The target was a glyoxalase/fosfomycin resistance/dioxygenase domain-containing protein from the Rhizobium/Agrobacterium group.

Target sequence: MFGNNFSLSLSLFVAQGRERQTANFYKSVFGAEETNSYEMLHLMMIELQLGRIGLVVCGSDPKRERAPSYQGPFHPKTDGAVSAMFQLTVPDVEAVVDAAFEAGGMLRDNIQTDLQGRQVATIFDPAGHAWVLIEAEPRNGSAA

Starting minibinder sequence: MSEEPLKLEFEDNVLKFDPDFKDISLQTLRNLIQWALQQYFAENGEKLSKEKRAKVIKEQFSKMEEVHEALRKGEEVELKFPDPNEN

All structures and effects on binding were computational predictions rather than measurements.

## Variant 1: Lys7 to His

Changing Lys7 to His, in the binder's N-terminal loop, preserved the predicted strength of the interaction. Both side chains only grazed target Glu39, so there was apparently little to gain or lose. The starting sequence remained the working design.

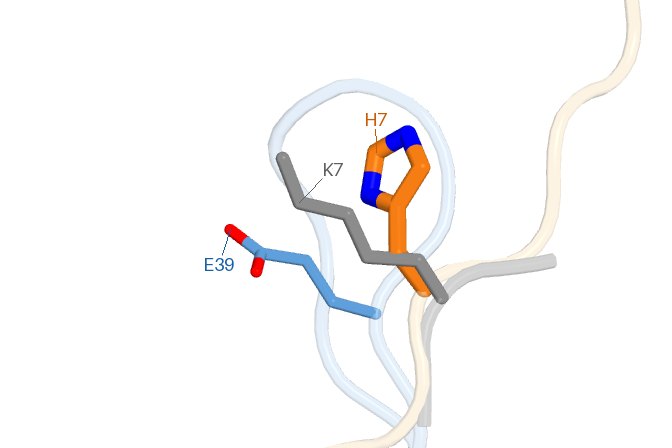
Lys7 to His beside target Glu39, with the old side chain in gray, the new one in orange and the target in blue. In every panel, a dashed line is a polar contact in that particular model; the text counts only contacts that most of the models share.

## Variant 2: Gln39 to Glu

Gln39 to Glu, in the binder's first helix, was a predicted improvement on the working design. Glutamate kept glutamine's contact with target Leu41 and added a salt bridge to target Arg64. Gaining a complementary charge at nearly the same size probably outweighed the contact lost between binder Gln38 and target Phe13. The replacement was carried forward.

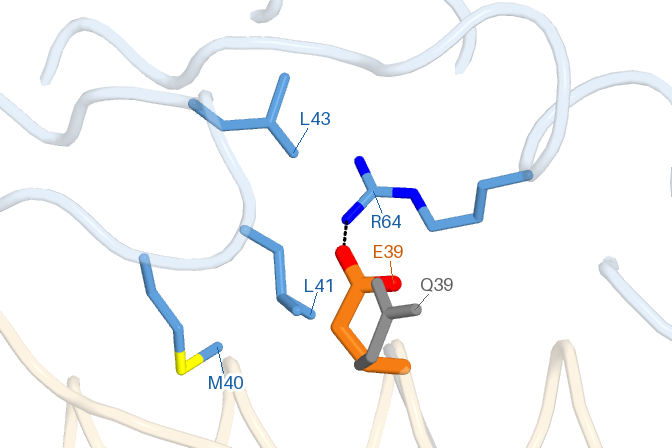
Gln39 to Glu, with target Met40, Leu41, Leu43 and Arg64.

## Variant 3: Gln38 to Tyr

With Gln38 to Tyr, in the same helix, the modelled grip tightened greatly. Glutamine had only brushed target Phe13, Arg64, Tyr70 and Pro73, whereas tyrosine nestled against them, its broad aromatic face likely suiting this ring-rich patch. Elsewhere, binder Leu32 gained contact with target Met45, and binder Arg53 a hydrogen bond to the backbone of target Ser69. This variant became the working design.

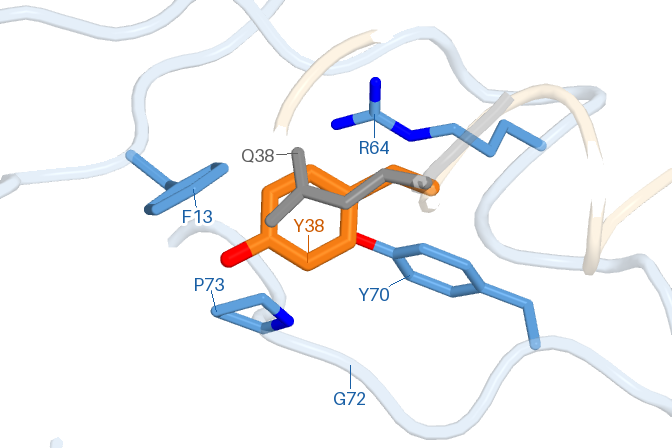
Gln38 to Tyr among target Phe13, Arg64, Tyr70 and Pro73.

## Variant 4: Asn31 to Arg

Asn31 to Arg, also in the first helix, strengthened the predicted interaction. Asparagine had rested against target Met45. Arginine kept that contact, reached target Val56, hydrogen-bonded to target Ser9 and formed a salt bridge with target Glu47. A long hydrocarbon stem with a positive tip seemed to match this mixed surface, and the replacement was kept.

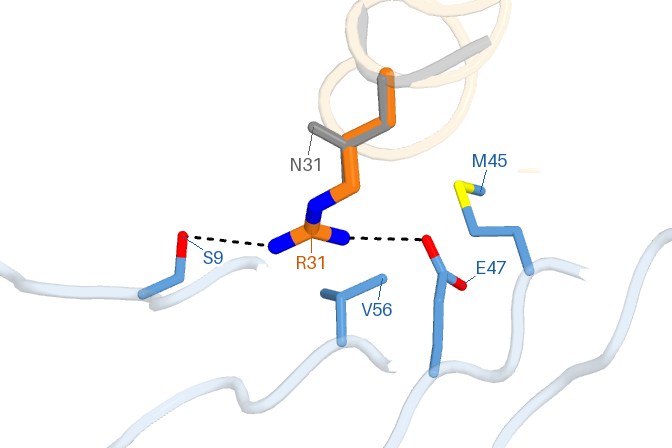
Asn31 to Arg, with target Ser9, Met45, Glu47 and Val56.

## Variant 5: Glu39 to Trp

Changing binder Glu39 to Trp was a computed step back from the working design. Tryptophan touched more of the target, meeting Leu43, Asp61 and Arg64 as well as Leu41, and binder Phe10 also reached target Leu41. However, the salt bridge to target Arg64 disappeared, suggesting that charge mattered more here than contact area. Glutamate was retained.

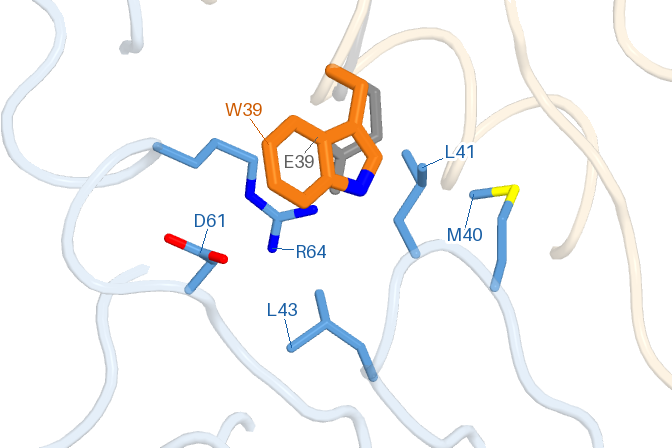
Glu39 to Trp near target Leu41, Leu43, Asp61 and Arg64.

## Variant 6: Thr28 to Ser

Thr28 to Ser, early in the first helix, tightened the predicted grip. Serine preserved the contact with target Tyr38 and the hydrogen bond to target Glu47, but no longer pressed against that glutamate. Binder Leu8 also gained contact with target Tyr38. Removing threonine's methyl group may have eased crowding while sparing the hydroxyl. Ser28 joined the working design.

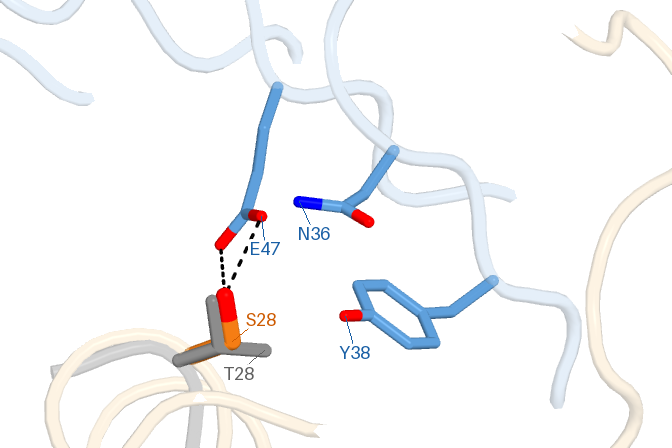
Thr28 to Ser beside target Asn36, Tyr38 and Glu47.

## Variant 7: Ser28 to Tyr

With Ser28 to Tyr, the predicted interaction lost much of its strength. The binder could not be placed reliably on the target, so no new contacts could be assigned. The ring was plausibly too large for serine's place beside target Tyr38 and Glu47. Serine stayed.

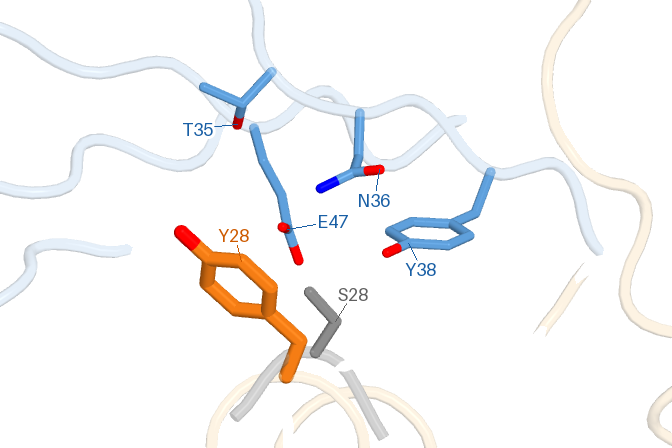
Ser28 to Tyr, with target Thr35, Asn36, Tyr38 and Glu47.

## Variant 8: Ser2 to Lys

Ser2 to Lys brought no appreciable change in predicted binding. At this loop position near the binder's N-terminus, neither residue made lasting contact with the target, so the added charge presumably had no partner. The replacement was not kept.

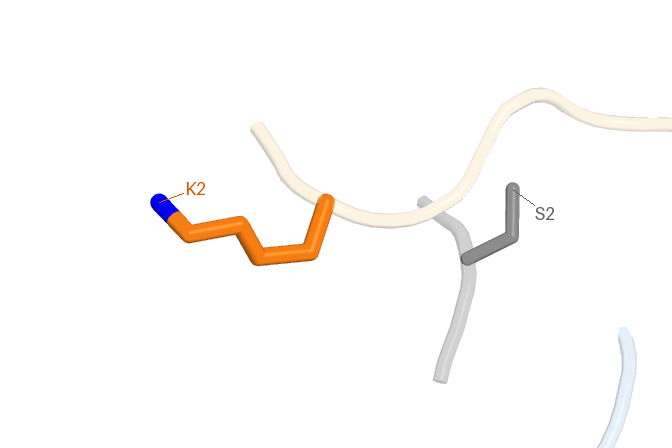
Ser2 to Lys, with the old binder overlaid on the new pose and no target residue near enough to show.

## Variant 9: Glu46 to Gln

The modelled grip neither tightened nor loosened with Glu46 to Gln, late in the first helix. Glutamate had lain against target Pro68, while glutamine merely skimmed target Ser69. Neither the charge nor the proline contact appeared essential, and the working design stood.

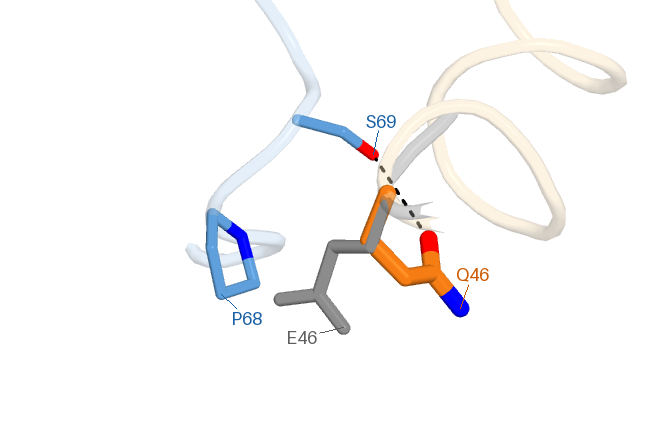
Glu46 to Gln near target Pro68 and Ser69.

## Variant 10: Leu6 to Ile

The interaction kept its predicted strength after Leu6 to Ile, in the N-terminal loop. Both isomers touched target Tyr38 and made backbone-to-backbone hydrogen bonds with target Ser37 and Glu39. Binder Leu8 lost contact with target Tyr38 at no evident cost. Leucine was retained.

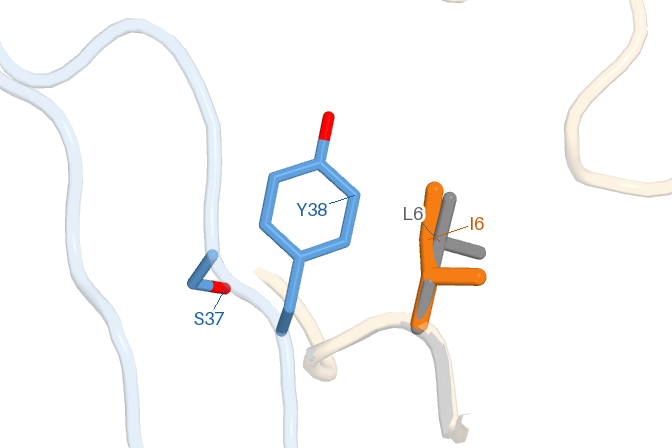
Leu6 to Ile beside target Ser37 and Tyr38.

## Variant 11: Phe10 to Asn

Phe10 to Asn, in the binder's first strand, was a predicted regression. Asparagine still met target Met40, but a small polar amide was probably a poorer partner for methionine than an aromatic ring. Binder Leu8 also parted from target Tyr38, and binder Leu32 from target Met45. The variant was set aside.

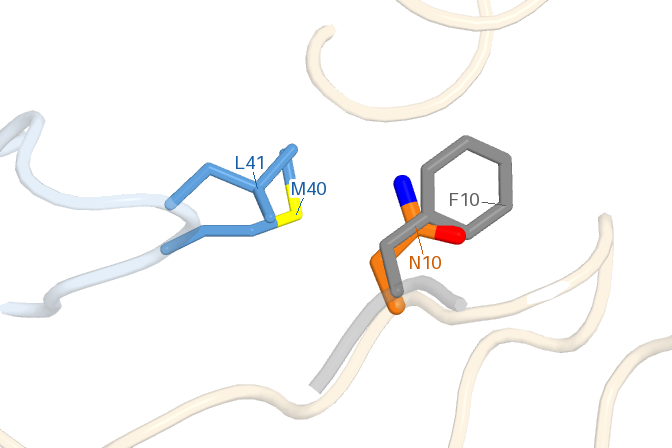
Phe10 to Asn, with target Met40 and Leu41.

## Variant 12: Arg31 to Val

Arg31 to Val loosened the computed grip. Short and uncharged, valine still touched target Met45 but gave up the target's Val56 contact, Ser9 hydrogen bond and Glu47 salt bridge, which likely explained the decline. Binder Ile24 and Ser28 also lost their packing against target Tyr38, as did binder Leu32 against target Met45. Arginine stayed.

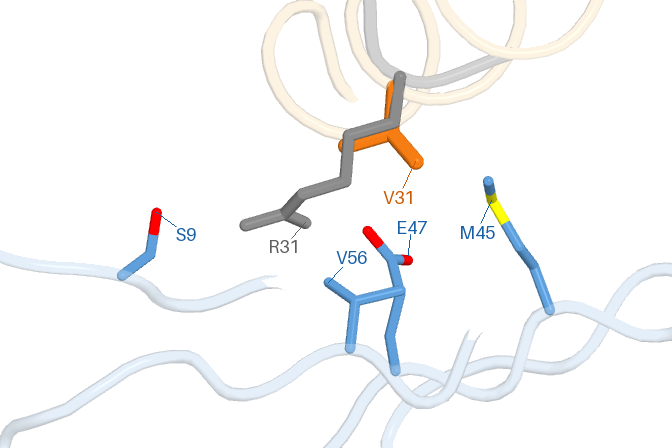
Arg31 to Val near target Ser9, Met45, Glu47 and Val56.

## Variant 13: Leu6 to His

Leu6 to His left the predicted interaction about as strong as before. Histidine maintained the contact with target Tyr38 and the main-chain hydrogen bonds to target Ser37 and Glu39, although binder Ile24 slipped from target Tyr38. As with isoleucine, the backbone seemed to matter more than the side chain. The working design was unchanged.

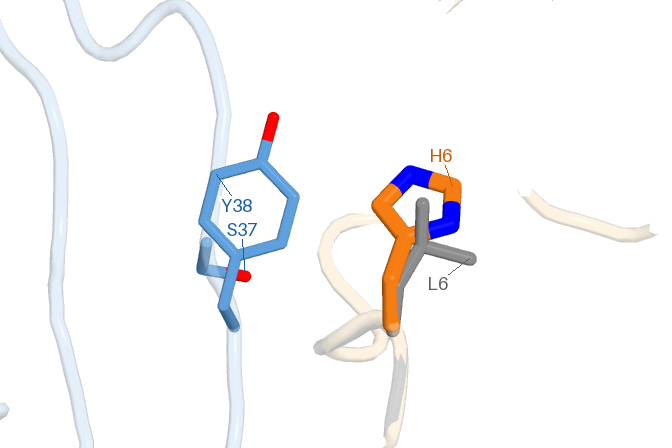
Leu6 to His beside target Ser37 and Tyr38.

## Variant 14: Ser28 to Leu

Ser28 to Leu was a large setback for predicted binding. Leucine touched target Tyr38 but had no hydroxyl to offer target Glu47, and binder Leu8, Ile24 and Leu32 all lost contact with that tyrosine. Extra bulk may therefore have disturbed the surrounding interface. Serine was retained.

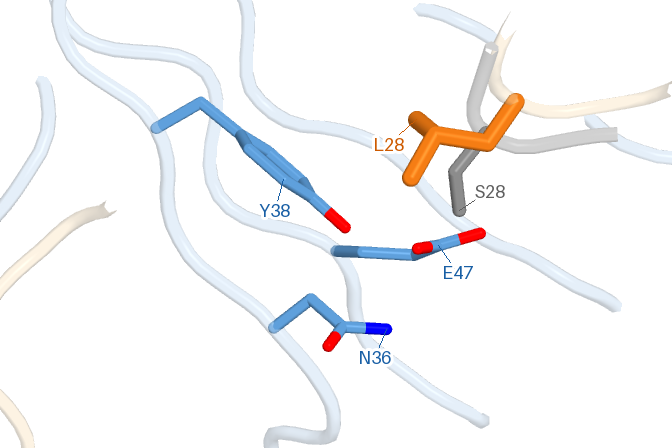
Ser28 to Leu, with target Asn36, Tyr38 and Glu47.

## Variant 15: Arg53 to Asp

The expected grip held steady with Arg53 to Asp, in the binder's second helix. Arginine had hydrogen-bonded to the backbone of target Ser69, whereas aspartate found no consistent partner on the target. That bond thus appeared dispensable. The replacement was not carried forward.

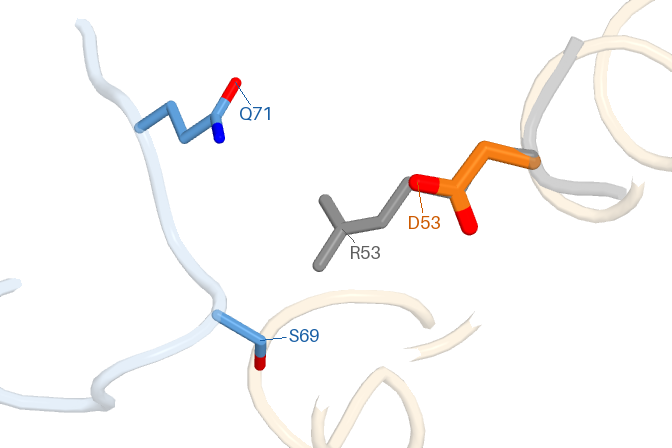
Arg53 to Asp, with target Ser69 and Gln71.

## Variant 16: Ala42 to Trp

Ala42 to Trp, in the first helix, weakened the modelled interaction. Tryptophan kept alanine's contacts with target Arg64 and Tyr70 and added target Ala67, but the backbone hydrogen bond to target Ser69 vanished. Binder Ile24 and Ser28 no longer lay against target Tyr38, nor binder Leu32 against target Met45, suggesting that the large ring had shifted the helix. Alanine stayed.

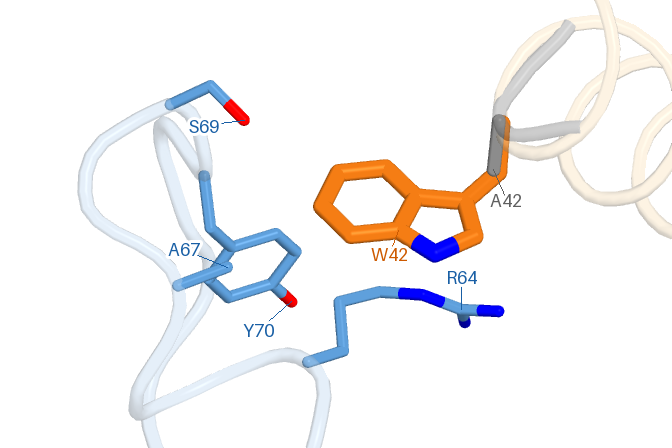
Ala42 to Trp near target Arg64, Ala67, Ser69 and Tyr70, with the old binder overlaid on the new pose.

## Variant 17: Arg31 to Pro

Arg31 to Pro fell far below the working design in predicted binding. Like valine, proline retained only the contact with target Met45. Packing was also lost between binder Ser28 and target Tyr38, and between binder Leu32 and target Met45. Proline lacks the backbone amide hydrogen that a helix relies on, which may explain the heavier penalty. The replacement was discarded.

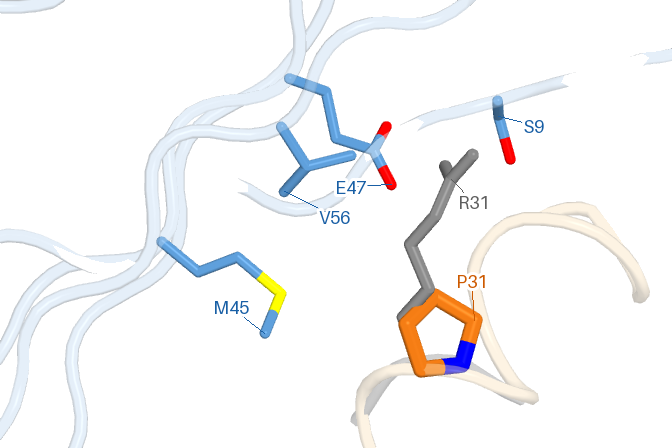
Arg31 to Pro, with target Ser9, Met45, Glu47 and Val56.

## The resulting design

The best design was variant 6, which combined Thr28 to Ser, Asn31 to Arg, Gln38 to Tyr and Gln39 to Glu. Its interface was modelled with confidence, and its predicted binding was far better than that of the start.

Final sequence: MSEEPLKLEFEDNVLKFDPDFKDISLQSLRRLIQWALYEYFAENGEKLSKEKRAKVIKEQFSKMEEVHEALRKGEEVELKFPDPNEN

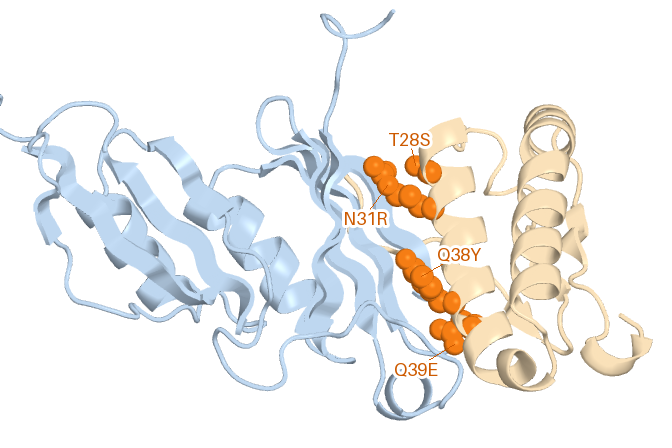
The whole final complex, with the target in pale blue, the binder in pale orange and side chains that differ from the start as orange spheres.

The predictions favored a binder whose first helix carried a small hydroxyl side chain at position 28 and a long positive one at 31, both facing target Glu47. They also favored an aromatic ring at 38, against target Phe13, Tyr70 and Pro73, an acid at 39 to pair with target Arg64, and a small residue at 42. Binder Trp35 lay across the target's strands, touching Tyr38, Met40, Met45 and their neighbors, but was never varied.

Outside that helix, the models preferred phenylalanine to asparagine at binder position 10, beside target Met40. They paired the binder's backbone at 6 and 8 with a target strand, and tolerated the replacements tried at 2, 6, 7, 46 and 53. The changes they disfavored were valine at 31, tryptophan at 39 or 42 and, above all, bulk at 28 or proline at 31.